# Fitting a minibinder to the strands of yeast YML108W

The site on YML108W, an uncharacterized protein from Saccharomyces cerevisiae, posed a problem of mixed chemistry. Its strands present leucine, valine, methionine and phenylalanine beside acidic and basic side chains, so a partner has to cover greasy surface without stranding charges away from water.

Target sequence: SKSNTYRMLVLLEDDTKINKEDEKFLKGKPGKMHEFVDELILPFNVDELDELNTWFDKFDAEICIPNEGHIKYEISSDGLIVLMLDKEIEEVVEKVKKFVEENN

Starting minibinder, 68 residues: QRLRMKRVRIFIFDFERPGVAFETSVEIPEDVELSEDEIEEIIERALRERGYADLIDDFDYAYPVEPV

The predicted pose of the binder on its target:
Amino acid sequence: SKSNTYRMLVLLEDDTKINKEDEKFLKGKPGKMHEFVDELILPFNVDELDELNTWFDKFDAEICIPNEGHIKYEISSDGLIVLMLDKEIEEVVEKVKKFVEENN
Amino acid sequence: QRLRMKRVRIFIFDFERPGVAFETSVEIPEDVELSEDEIEEIIERALRERGYADLIDDFDYAYPVEPV
């Protein structure tokens, strides 16, 4: 099982513009749903934080920083990494997949 | 034979609150499709169980459209 390894979710942001006046009609506003693209398994157990951090420093330098402002990410201690890309950089999805393959 | 079941996986997260990213799942009959309201009820329950009740009105989520 891979339940104890880090997983990276690759998502595309739902960038639906909502008029401010329309926001007031959204009572009990539901959560914001985003497009699920892929789930990538990383070669680190959840207790291998030092190795993940080193890997992520490289990922940050090669993927996140060059696309600053278009990528959001969150890492949880449960081993889930959420990576959300703007639709403007949708082609970067393939670069992410390639990075994971080459650094696995 | 009894009803065939499928597992629906839902990922819940919030970029404004460090460390909030987790998965929840439910088993439903294979021919059932959850409505948006039903998905949000599942997420709300998961948020409360994790101690994130304050995110019930302001969360992000995604779920696979196709099986992995």

All structures and binding effects described here were predicted, and none was measured. Each trial altered the working design, the best variant up to that point, and was compared with it.

## Trial 1: F11→I/Y61→E

Once F11→I/Y61→E was made, the predicted interaction weakened. On the binder's first strand, F11 had rested against target L9, F36 and L80; isoleucine no longer reached F36. On the third strand, E61 kept the backbone hydrogen bonds to target K32 and H34 and still met M33, but lost tyrosine's packing against G31 and K32. Reduced aromatic coverage at either position could explain the decline.

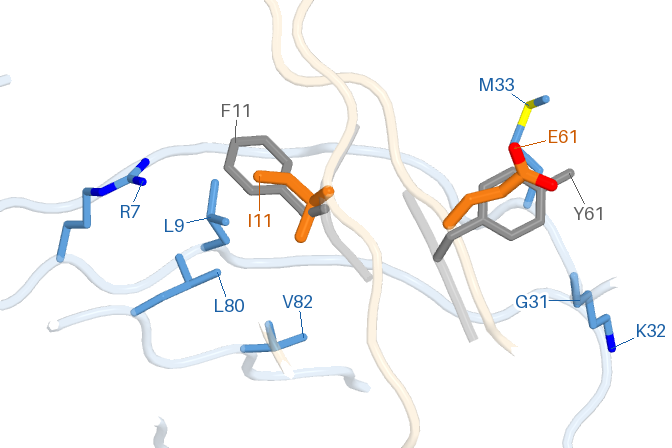
Y61→E and F11→I near target L9, G31, K32, M33 and L80, with old side chains gray, new ones orange and target residues blue. The close-ups each come from a single predicted structure, whose polar contacts are dashed; some don't hold up in repeat predictions, and the text doesn't count them.

## Trial 2: G19→I/A21→E

G19→I/A21→E weakened predicted binding. The backbones of these binder loop residues had hydrogen-bonded to target E74 and S76, respectively. Both bonds disappeared as I19 settled against target E74, S76 and L80 to V82, and E21 paired with target R7. The binder shifted, and its E23 and R50 lost their salt bridges to target R7 and D78. The new contacts apparently did not repay those losses.

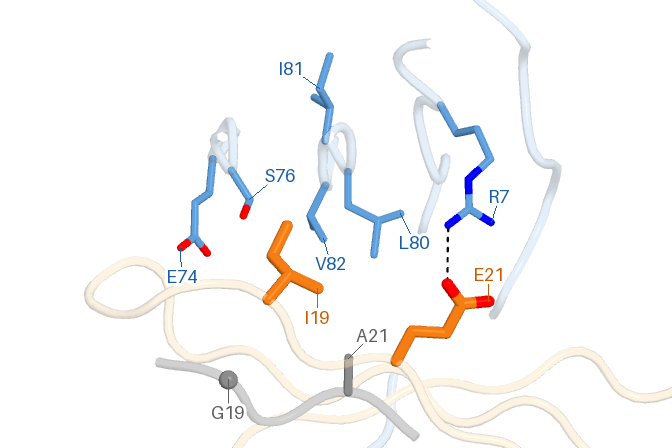
G19→I/A21→E near target R7, E74, S76 and L80 to V82, with the old binder overlaid on the new pose.

## Trial 3: F15→W/E23→Y

Given F15→W/E23→Y, the variant was expected to bind far less well than the working design. Binder loop residue F15 had covered target K72, Y73, E74, V82 and M84; tryptophan, though larger, missed V82. On the second strand, Y23 lay against target R7 but could not replace glutamate's salt bridge. Poorer fit, lost charge pairing or both may have been responsible.

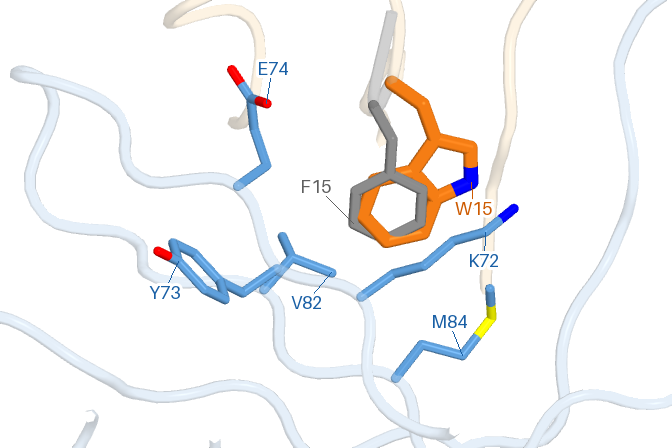
F15→W beside target K72, Y73, E74, V82 and M84.

## Trial 4: D57→W/D60→Y

By the model's reckoning, D57→W/D60→Y made a much weaker binder. Binder loop residue D57 had lacked a stable target contact, whereas D60, on the third strand, had touched and hydrogen-bonded to target H34. The variant could not be placed reliably, so its contacts offered no explanation.

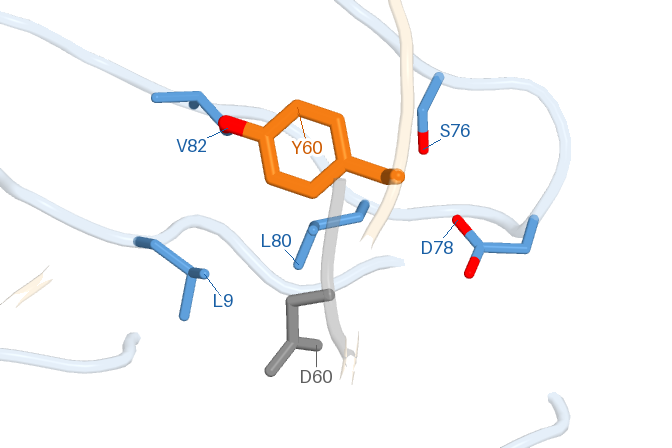
D60→Y with target L9, S76, D78, L80 and V82, the old binder overlaid on the new pose.

## Trial 5: A21→G/F59→Y

Carrying A21→G/F59→Y, the binder was about unchanged in predicted binding, and neither loop change was kept. G21 retained the bond to target S76, as a backbone bond needs no side chain, although binder G19 lost its bond to target E74. Y59 preserved phenylalanine's contact with target G31 and backbone bond to K32, and also reached P30.

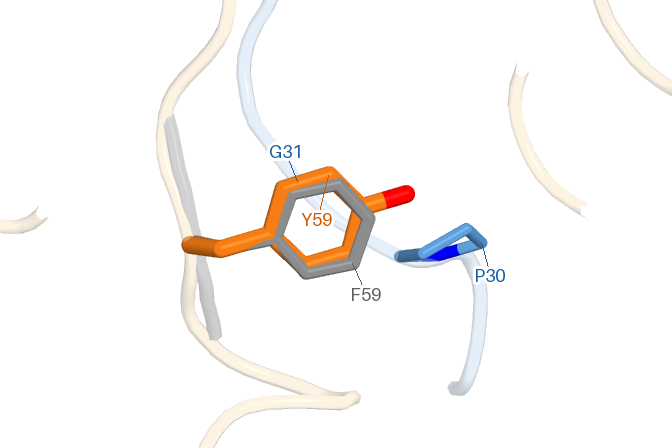
F59→Y beside target P30 and G31.

## Trial 6: R17→K/E23→G

With R17→K/E23→G in place, the computed interaction was undermined. Binder loop position 17 only grazed target E74 with either basic residue. Glycine at 23 removed the salt bridge to target R7, and binder R50 also parted from target D78. Lost charge pairing seemed a likely cause, though glycine may also have loosened the strand.

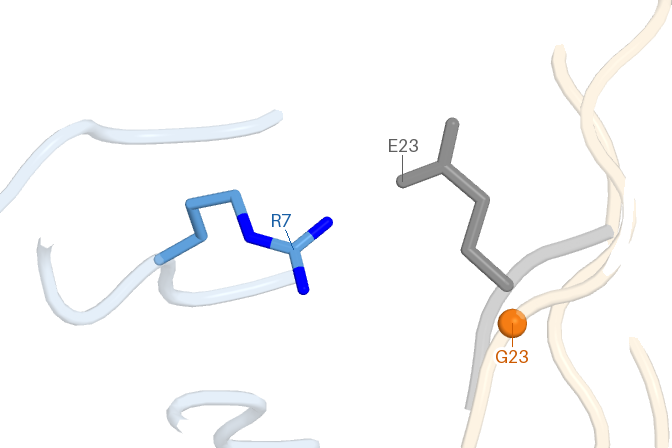
E23→G beside target R7.

## Trial 7: F13→I/E40→Y

F13→I/E40→Y had essentially no effect on predicted binding and was not retained. On the binder's first strand, F13 had contacted target L11, H34 and V82; isoleucine met E74 and V82. In the binder's helix, E40 had skimmed target P30 and G31, while tyrosine rested on P30. A loss at one position may have offset a gain at the other.

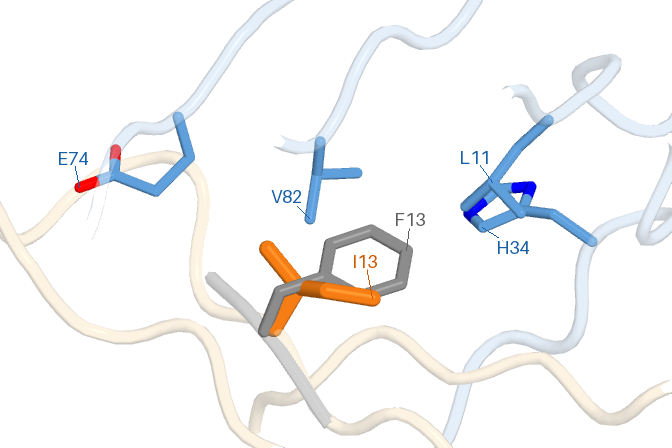
F13→I among target L11, H34, E74 and V82.

## Trial 8: R50→Y/Y63→M

Given R50→Y/Y63→M, binding was expected to fall far short of the working design's. Binder helix residue R50 had paired with target D78, and third-strand Y63 had leaned on target M33. Tyrosine cannot supply arginine's charge, but no dependable binding arrangement emerged, leaving the cause uncertain.

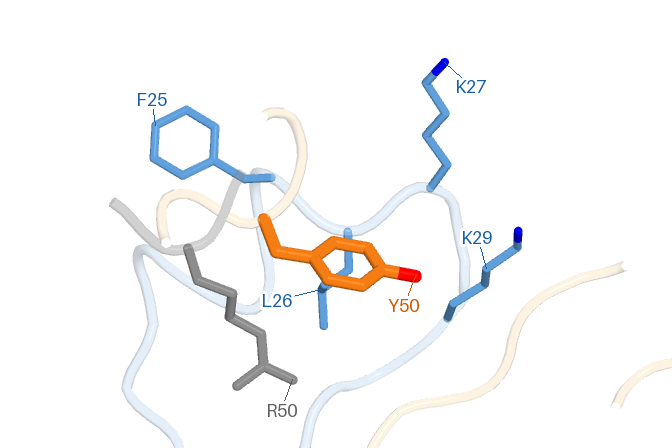
R50→Y with target F25, L26, K27 and K29, the old binder overlaid on the new pose.

## Trial 9: D14→N/Y63→L

The model judged D14→N/Y63→L a slightly stronger binder, and it became the working design. Binder loop position 14 brushed target E74 before and after, so a neutral amide may have eased repulsion between acids. L63 touched target M33 more lightly than tyrosine had, and grazed F36. Elsewhere, binder F13 reached target M84, and binder A21 gained packing and a backbone hydrogen bond with target E74. Neither change could be credited alone.

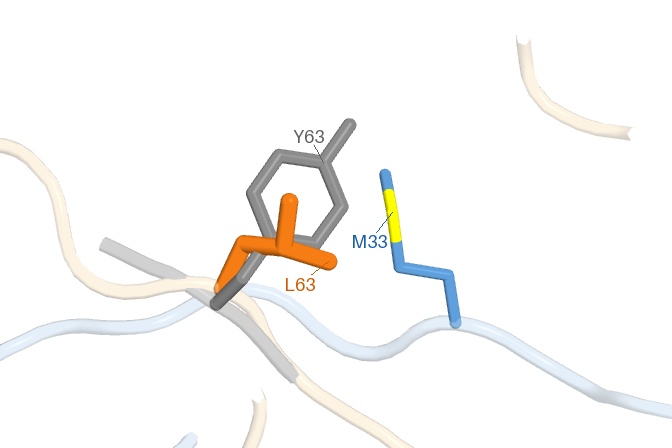
Y63→L beside target M33.

## Trial 10: F13→L/D60→H

Carrying F13→L/D60→H, the binder was impaired in predicted binding. Its F13 had spanned target L11, H34, V82 and M84, whereas leucine held only L11. H60 kept aspartate's packing and hydrogen bond with target H34 and added contact with K32. The shrunken hydrophobic footprint at 13 therefore seemed the likelier cause.

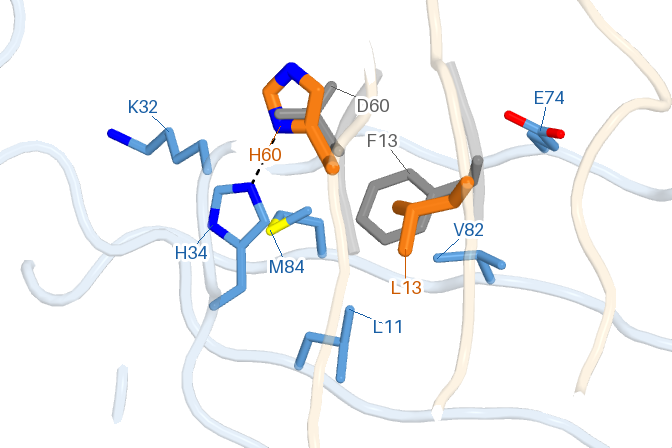
F13→L/D60→H among target L11, K32, H34, E74, V82 and M84.

## Trial 11: F15→K/P64→L

After F15→K/P64→L, the modelled interaction stayed about as strong, and the working design stood. Binder K15 gave up most of the ring's packing but still touched target M84 and formed a salt bridge with target E13, despite approaching positive K72. That bridge, with new backbone bonds from binder G19 to target I75 and S77, may have compensated. On the third strand, L64 contacted target F36 as proline had.

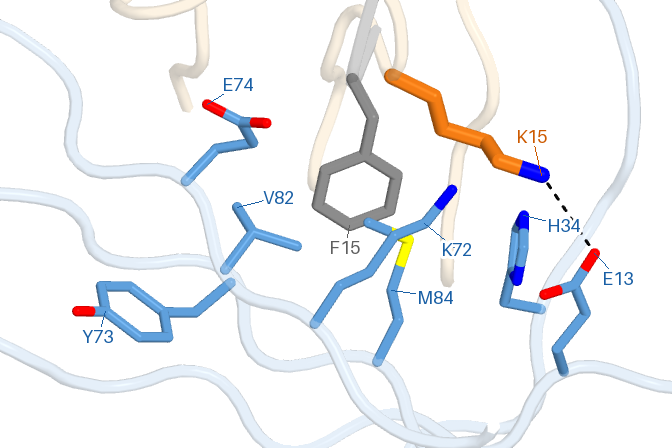
F15→K near target E13, K72, E74, V82 and M84.

## Trial 12: E36→S/A62→Q

E36→S/A62→Q greatly weakened computed binding. In the binder's helix, serine lost E36's salt bridge to target K29. On the third strand, A62 had sat against target L11; glutamine also reached H34 and F36 and hydrogen-bonded to the H34 backbone. However, binder F13 lost target H34, and binder F59 lost its packing against target G31 and backbone bond to K32. The longer side chain may have wedged neighbouring contacts apart.

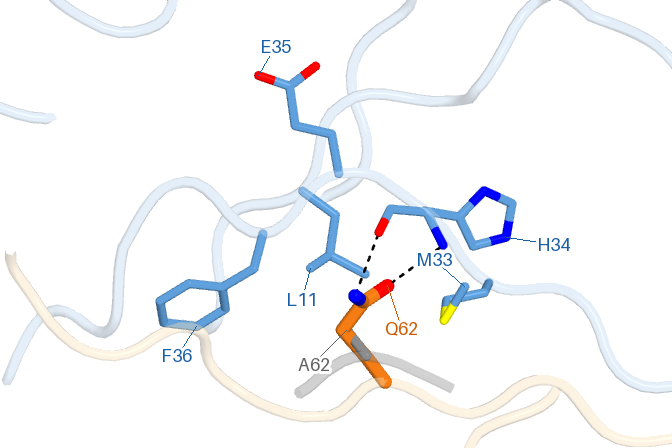
A62→Q beside target L11 and M33 to F36.

## Trial 13: E40→F/L63→M

Given E40→F/L63→M, the variant was expected to surpass the working design in binding, and both changes were carried forward. Binder E40 had only skimmed the target's K29 to G31 loop; phenylalanine lay against K29 and P30, whose aliphatic carbons suit a ring. M63 met target M33 more fully than leucine had. Binder D57 and D58 also gained salt bridges to target K24 and K20, respectively, so the benefit had several possible sources.

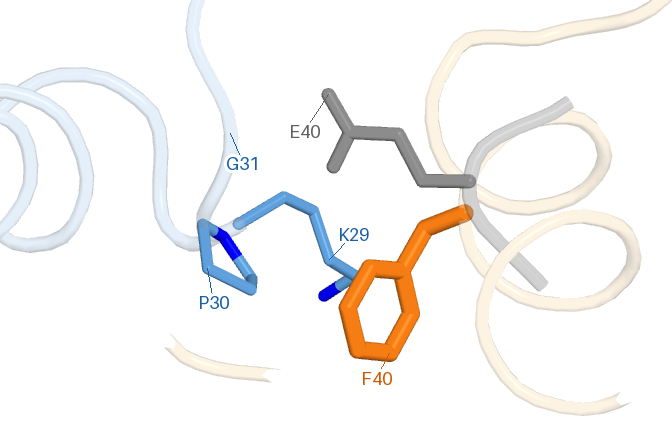
E40→F beside target K29, P30 and G31.

## Trial 14: M63→L/P64→K

By the model's estimate, M63→L/P64→K gave a stronger binder, which became the working design. Binder L63 kept methionine's contact with target M33, and K64 kept proline's with target F36, plausibly through its aliphatic stem. These contacts did not explain the gain. Removing proline might relax the strand, but leucine there, paired with F15→K, had brought no net benefit.

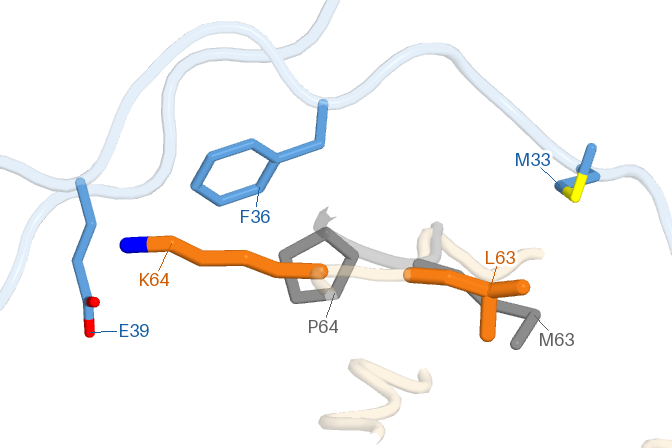
M63→L/P64→K near target M33, F36 and E39.

## The resulting design

The best design came from trial 14. It carried D14→N/E40→F/Y63→L/P64→K relative to the start and was predicted to bind far better, with a confidently modelled interface.

Final sequence: QRLRMKRVRIFIFNFERPGVAFETSVEIPEDVELSEDEIFEIIERALRERGYADLIDDFDYALKVEPV

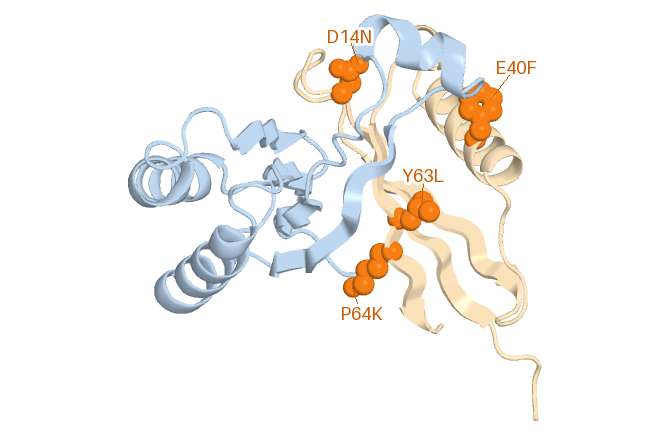
The final complex, with the target pale blue, the binder pale orange and side chains differing from the start as orange spheres.

## What this target wants

The predictions favored aromatic cover over the target's strands: binder F11 on target L9 and F36, F13 across target L11, H34, V82 and M84, and F15 by target K72 to E74. In paired changes, isoleucine at 13 and lysine at 15 were tolerated, whereas I11, L13 and W15 accompanied losses.

Favored designs kept backbone bonds from binder F59 and Y61 to the target's K32 to H34 strand, a hydrogen-bonding side chain at 60 and a small alanine at 62. Aliphatic surface at binder 63 and 64 met target M33 and F36. The best design also placed a neutral amide at binder 14 and a ring at 40 against target P30.

Binder R9, E23 and R50 supplied opposite charges to target E39, R7 and D78, respectively. The predictions disfavored variants that removed the charge at binder 23 or 50, or added bulk at 19 and 21, at 57 and 60, or at 62, although paired changes left each position's share uncertain. New contacts tended not to pay when they displaced established ones.